Designing a nanobody against a Pseudomonadota toxin

The site on this toxin from Pseudomonadota poses a mixed chemical problem. Its largely helical surface carries a tryptophan and several aliphatic side chains right beside acidic residues, so a binder has to cover greasy patches without leaving carboxylates stranded away from water or a polar partner.

Target sequence, which may be one domain of the toxin: MHFDRYQLTPLAEADLEEIWVYTLREWSLDQANSYIHDVIDAFEGLKDGSKRGRPTDIRAGYFKYAVGSHVIYFQEQGKNLLVIRVLHGRMDVTRHL

Starting nanobody: DVQLVESGGGLVQPGGSLRLSCAASGDIFVVIRMGWYRQAPGKQRELVATILFPDLTRYADSVKGRFTISRDNAKNTVYLQMNSLRPEDTAVYYCNARVVNRNLTVNDYWGQGTLVTVSS

Backbone model:
Amino acid sequence: MHFDRYQLTPLAEADLEEIWVYTLREWSLDQANSYIHDVIDAFEGLKDGSKRGRPTDIRAGYFKYAVGSHVIYFQEQGKNLLVIRVLHGRMDVTRHL
Amino acid sequence: DVQLVESGGGLVQPGGSLRLSCAASGDIFVVIRMGWYRQAPGKQRELVATILFPDLTRYADSVKGRFTISRDNAKNTVYLQMNSLRPEDTAVYYCNARVVNRNLTVNDYWGQGTLVTVSS
């Protein structure tokens, strides 16, 4: 599927901020920047169709895509891809979606 | 400590444009996010726009398509280009930044605000 754009919810923005700060504190600024670029590349790939998400069983209309240690949860809104959350793969998604 | 200094406010006619700037200085290791909020008399402060990294922006519905947020990471400066201004945009505009300080703590900071008046 090809989209014209992607957008992040406020919660997804907060998720990226937390991921970046965590990685900065645990490793380095360079590693934090590199990891966040991998996540952004996944957003771009989902937008242009080079990466495909899978339906999630948790909520109808939600899709997921794994990148690194995290899972991108998103919805399709016509030609707009809406990133809902970016959660660690071991999180209980029922509490965060 | 960290200071945010807004500039670029003023009086402008409806349909006009202004560009706001906000520079962050002080105890900064890196700036995570910058944004603009506004508060009109008698109303609560509301989000206008935020920017996380150069490509990740979010806008209030009321300004979408008219306002553009951008940042210059080398200067720790955020900009708000405001086009097609309306009387309803009249407010004090506040800069906000989420900063990693040099001791690696995370704190939010606010500027003192710059007044934008849109009037005939």

All structures and effects on binding here are computed predictions, not measurements. Numbering runs sequentially along each chain and follows no antibody scheme. Each variant is made from, and compared with, the best design so far, called the parent.

1. F29L changes a CDR1 phenylalanine that rests against target Leu24. Predicted target engagement is comparable to the parent's, so the parent stays. The leucine keeps that contact, while binder Phe53 picks up target His37 and binder Leu104 settles against target Arg25. An aromatic ring seems unnecessary for covering this spot.

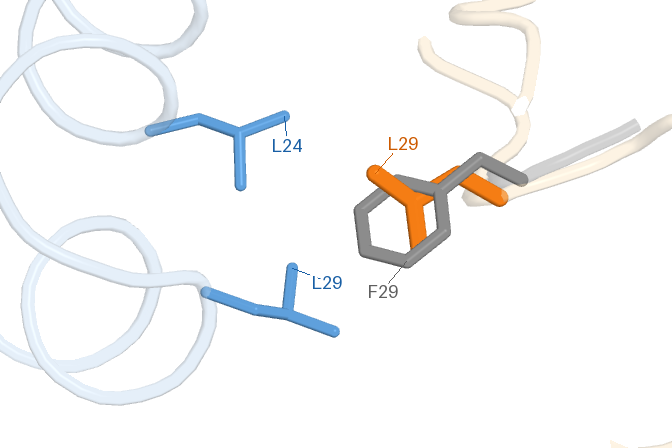
F29L beside target Leu24 and Leu29, with the old side chain gray, the new one orange and target residues blue. These views use one predicted model apiece and draw its polar contacts as dashes; the text follows the consensus of the predictions, so the two can differ.

2. F53W enlarges a CDR2 ring that lies against target Trp20 and Ile36. Taken on its own, it appears binding-neutral in the model and is not kept. The tryptophan still meets target Trp20 but trades Ile36 for Asn33 and His37, which suggests that the extra bulk shifts the contact without improving it.

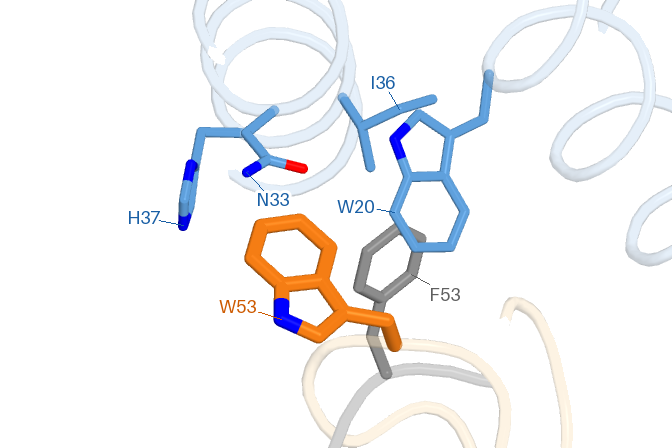
F53W with target Trp20, Asn33, Ile36 and His37.

3. V106I adds a carbon to a CDR3 valine that touches target Val21. It is predicted to weaken binding and is dropped. Isoleucine touches the same residue, so the contacts do not explain the loss, though space may be tight.

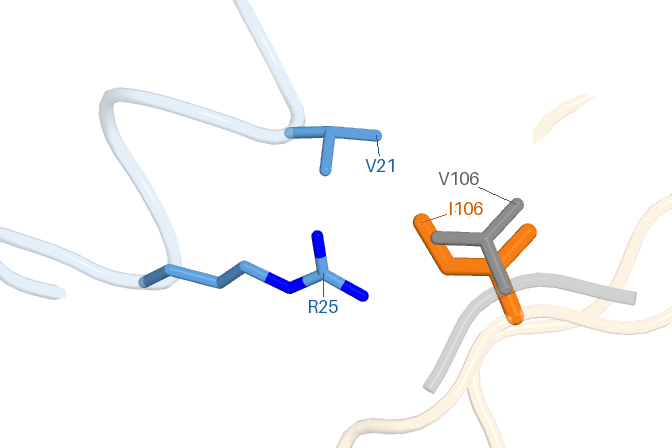
V106I with target Val21 and Arg25.

4. I32R puts a charge in CDR1, where isoleucine sits against target Glu17, Trp20 and Val21. The computed consequence for complex formation is a large loss, and the parent stands. No reliable bound arrangement emerges, so there are no new contacts to read. A long, charged side chain plausibly suits this partly nonpolar patch poorly.

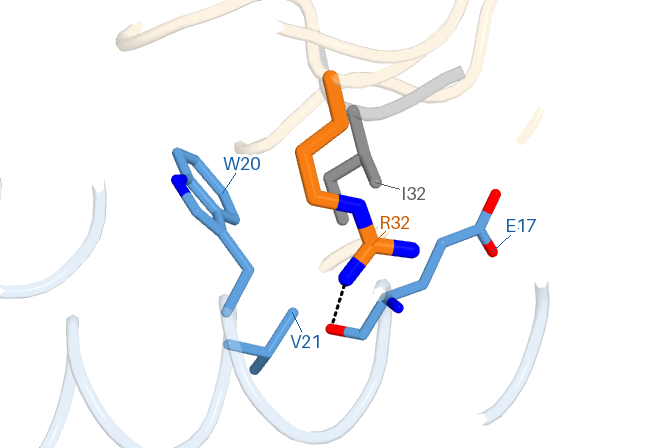
I32R with target Glu17, Trp20 and Val21.

5. D55R and L56I come together in CDR2, where Asp55 has no lasting target contact and Leu56 touches target Tyr6 and Ile40. The predicted call is enhanced binding, and both carry forward. Arg55 forms a salt bridge with target Glu44, and Ile56 adds target Leu8 to the old contacts. Removing a negative charge near an acidic surface could help, as could the reshaped packing, but this variant cannot separate them.

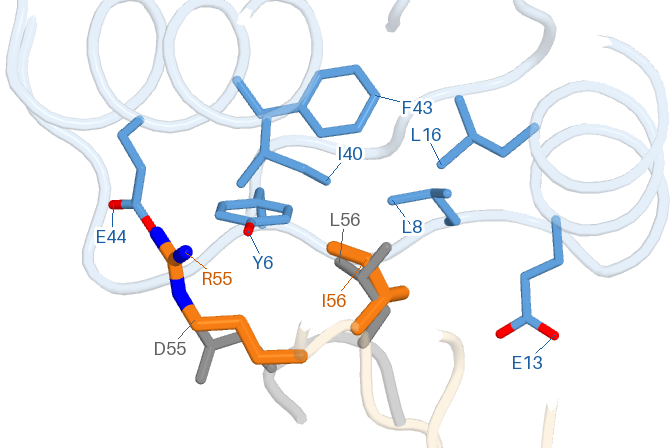
D55R and L56I with target residues including Tyr6, Leu8, Ile40 and Glu44.

6. R55I replaces the arginine paired with target Glu44. Modelled binding shows no real change from the parent, which keeps Arg55. Isoleucine only grazes target Ile40. Nearby, binder Phe53 trades target Asn33 for Leu16 and Ile36, while binder Leu52 and Pro54 lose target Leu16 and His37, respectively. The salt bridge seems dispensable, or the repacking compensates for it.

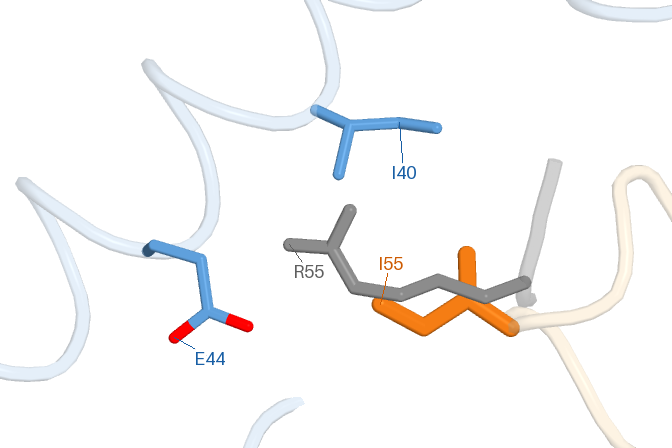
R55I with target Ile40 and Glu44.

7. R55F swaps the same partner of target Glu44 for an aromatic ring. Predicted engagement is reduced, and Arg55 stays. Phenylalanine finds no stable contact, and binder Pro54 again loses target His37. Since isoleucine is tolerated, lost charge alone is an unlikely explanation; the ring may simply have nowhere useful to sit.

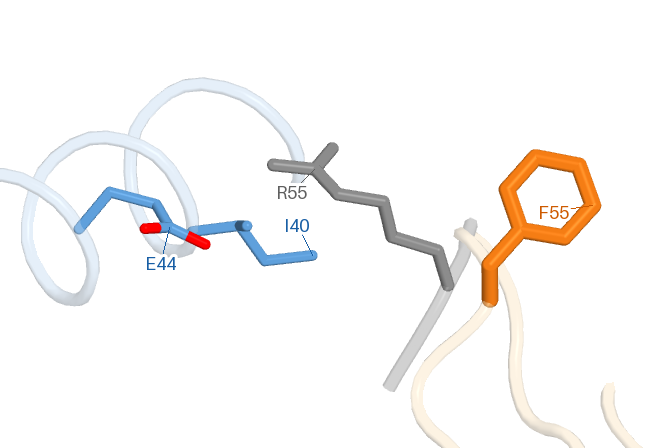
R55F with target Ile40 and Glu44.

8. I32P and F53I alter two loops, with Ile32 touching target Glu17, Trp20 and Val21, and Phe53 touching target Trp20 and Asn33 in this parent. Taken together, they appear to strongly disfavor binding in the model and are discarded. The nanobody cannot be placed with confidence. Proline may distort CDR1, and both substitutions could disturb packing around target Trp20, but neither can be blamed alone.

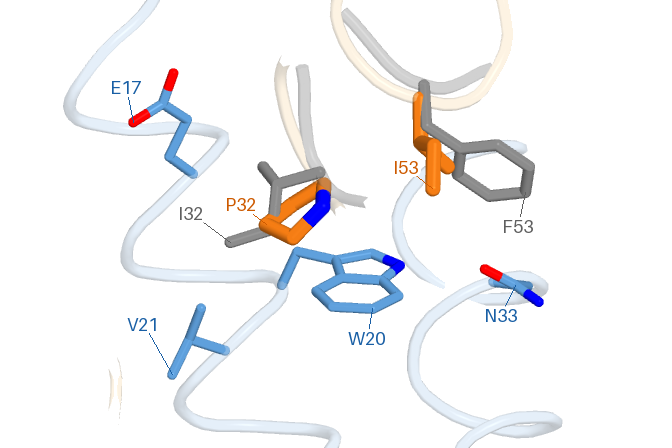
I32P and F53I with target Glu17, Trp20, Val21 and Asn33.

9. F29Y adds a hydroxyl to the ring beside target Leu24. It is expected to leave binding about unchanged and is not adopted. Tyrosine holds the same contact, and binder Phe53 gains target His37. As with leucine, supplying some nonpolar surface here seems to be enough.

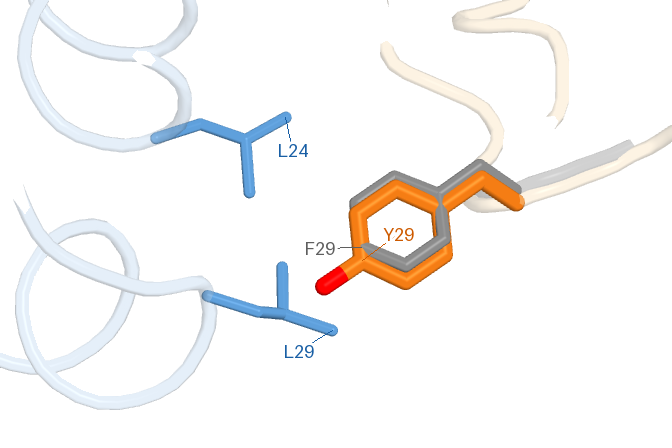
F29Y with target Leu24 and Leu29.

10. V30S makes a CDR1 residue lying against target Trp20 smaller and polar. The predicted consequence for complex formation is a gain, and this becomes the parent. Serine still touches the tryptophan. Elsewhere, binder Arg58 gains a hydrogen bond to the backbone of target Leu8 and stops packing against target Glu13, so the benefit may come from a small shift in how the nanobody sits.

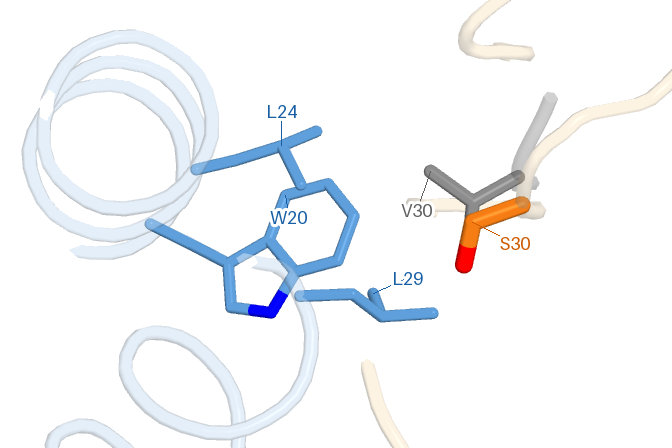
V30S with target Trp20, Leu24 and Leu29.

11. I32R is made on the new parent, where Ile32 contacts target Glu17 and Trp20. The predicted call is greatly reduced binding, so isoleucine stays. This time arginine has a defined position: it lies against target Glu17, Trp20 and Val21, forming a salt bridge with Glu17 and a hydrogen bond to its backbone. Binder Val106, however, loses target Val21. Crowding and the cost of burying a charge probably outweigh these attractive-looking contacts.

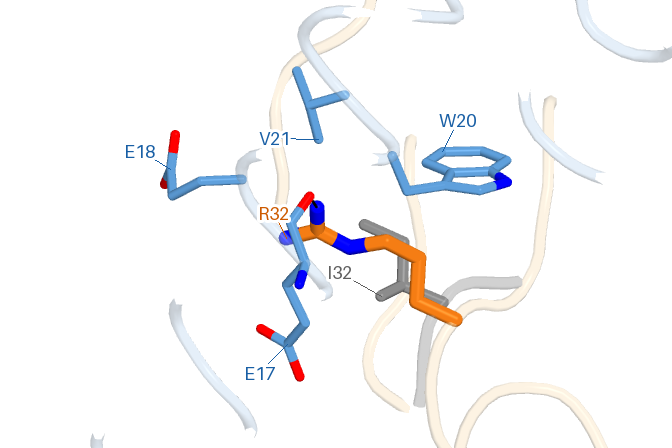
I32R with target Glu17, Glu18, Trp20 and Val21.

12. L52M changes a CDR2 leucine in contact with target Glu13, Leu16 and Glu17. Computed binding improves on the parent, and Met52 is kept. Methionine touches the same residues, while binder Arg98 gains packing against target Glu17. A flexible, unbranched chain may fit better along the nonpolar stems of the glutamates.

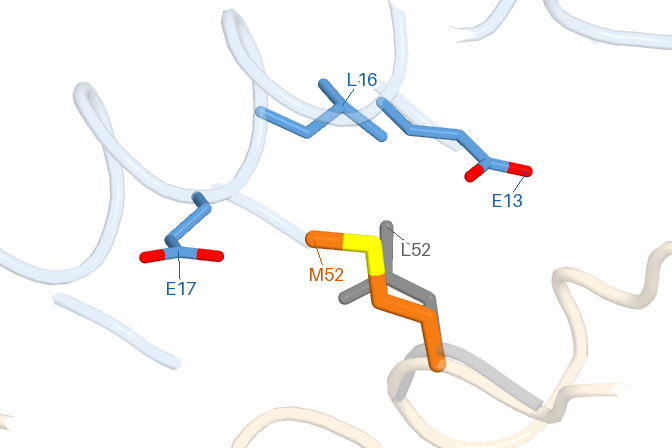
L52M with target Glu13, Leu16 and Glu17.

13. F29L and V100A shrink two side chains. Binder Phe29 now touches target Leu24 and Leu29, and Val100 in CDR3 touches target Trp20 and Leu24. Predicted engagement improves, and both carry forward. Binder Leu29 keeps the ring's partners, Ala100 keeps only target Trp20, and binder Leu104 moves onto target Leu24. Binder Ile56 loses target Tyr6 and Phe43. Smaller residues may let the loops settle differently, though F29L was neutral only on an earlier parent, so V100A cannot take sole credit.

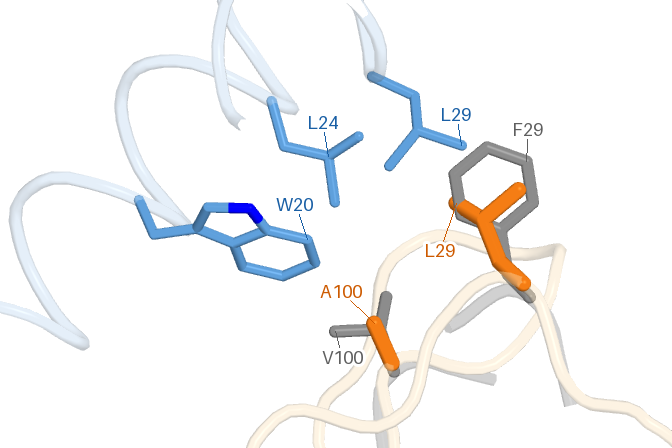
F29L and V100A with target Trp20, Leu24 and Leu29.

14. L104K changes a CDR3 leucine that lies along target Leu24 and Arg25 and makes a backbone hydrogen bond to the latter. By itself it appears neutral for predicted binding, and Leu104 stays. Lysine preserves these interactions, although binder Arg55 loses target Ile40. Its methylene chain can presumably stand in for leucine, and the backbone bond needs no particular side chain.

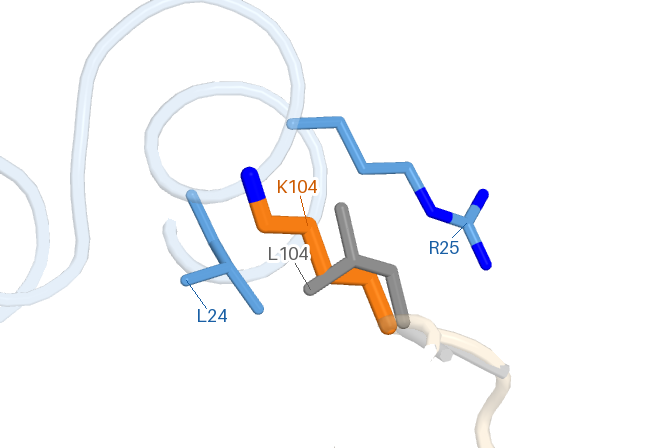
L104K with target Leu24 and Arg25.

15. P54G removes a CDR2 proline that leans on target His37. It is predicted to strengthen binding and joins the parent. Glycine has no consistent contact of its own, but binder Phe53 reaches target Ile40, and binder Arg55 now lies against target His37 and hydrogen-bonds to it. A freer backbone probably lets the neighbors fit better.

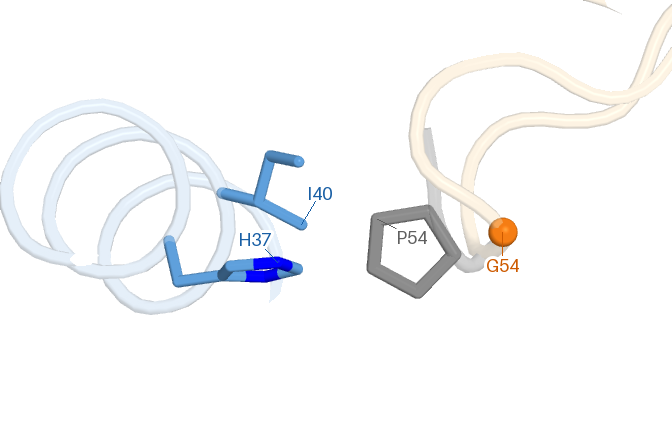
P54G with target His37 and Ile40.

16. F53L and R98I come together. Phe53 touches target Leu16, Trp20, Ile36 and Ile40, while Arg98 in CDR3 packs against target Glu17 and forms a salt bridge with it. The modelled consequence for complex formation is a loss, and neither is kept. Leu53 retains only target Trp20 and Ile36, and Ile98 scarcely reaches the glutamate. Binder Met52, Ile56 and Val106 gain target Leu16, Tyr6 and Val21, respectively, but apparently cannot offset the missing ring, the missing ion pair or both.

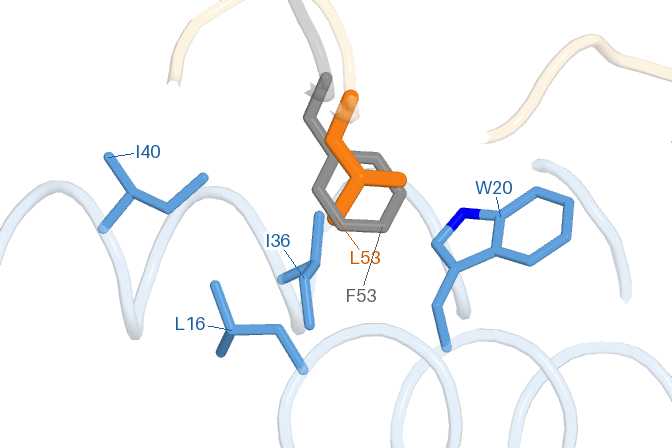
F53L with target Leu16, Trp20, Ile36 and Ile40.

17. A100V and T105Y enlarge CDR3 residues, with Ala100 touching target Trp20 and Thr105 just brushing target Arg25. Predicted binding is essentially no different from the parent's, so the parent stays. Valine regains target Leu24, while tyrosine remains at the fringe of target Arg25. Unless the two effects cancel, alanine is not essential at position 100.

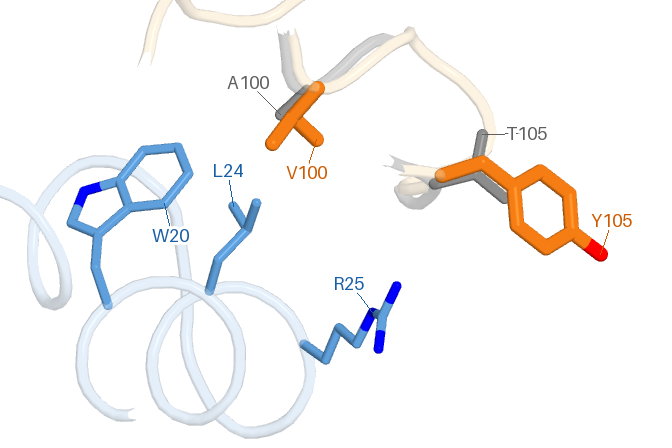
A100V and T105Y with target Trp20, Leu24 and Arg25.

18. R55I and R58K replace two CDR2 arginines. Arg55 now touches target His37 and Ile40, hydrogen-bonds to His37 and pairs with Asp41. Arg58 touches target Pro10, bonds to the Leu8 backbone and pairs with Glu13. Predicted engagement is comparable, and the parent is retained. Ile55 keeps only target Ile40, and Lys58 only the salt bridge. Binder Ile56 regains target Tyr6, while binder Arg33 loses its salt bridge with target Glu17. These polar contacts may yield little net benefit because water competes for them.

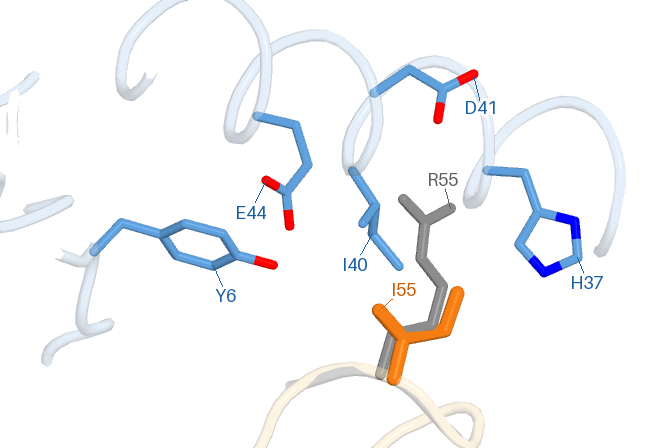
R55I with target Tyr6, His37, Ile40, Asp41 and Glu44.

The best design overall is variant 15, carrying F29L, V30S, L52M, P54G, D55R, L56I and V100A. Its predicted binding is far better than the starting nanobody's, and its interface is modelled with confidence.

Final sequence: DVQLVESGGGLVQPGGSLRLSCAASGDILSVIRMGWYRQAPGKQRELVATIMFGRITRYADSVKGRFTISRDNAKNTVYLQMNSLRPEDTAVYYCNARVANRNLTVNDYWGQGTLVTVSS

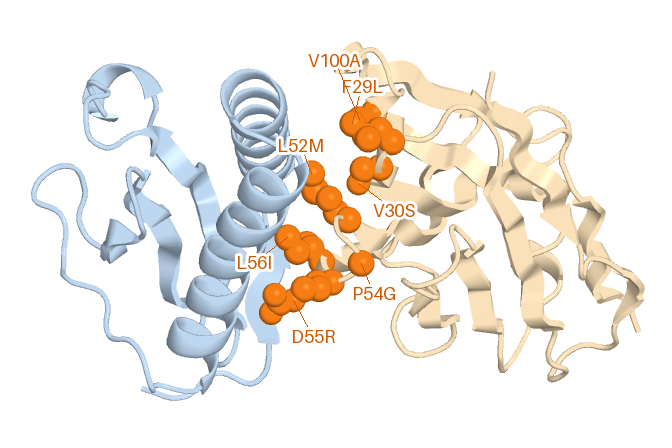
The whole final complex, with the target pale blue, the binder pale orange and side chains that differ from the start as orange spheres.

The predictions favor a nonpolar center around target Trp20. Binder position 32 is best served by isoleucine among the residues tried, and position 53 by an aromatic ring, with phenylalanine also reaching target Leu16, Ile36 and Ile40. Met52 and Ile56 extend that surface, while serine at 30 and glycine at 54 seem to help other residues settle. Binder positions 29, 100 and 104 are more forgiving, accepting different side chains that offer some nonpolar contact.

Around this center, the favored design sets binder Arg33 and Arg98 against target Glu17, binder Arg58 against target Glu13, and binder Arg55 against target Asp41, although isoleucine at 55 with lysine at 58 fares about as well. The predictions argue most strongly against arginine at 32, even with a salt bridge available, and against I32P combined with F53I. They also disfavor phenylalanine at 55, isoleucine at 106, and giving up the ring at 53 together with the charge at 98.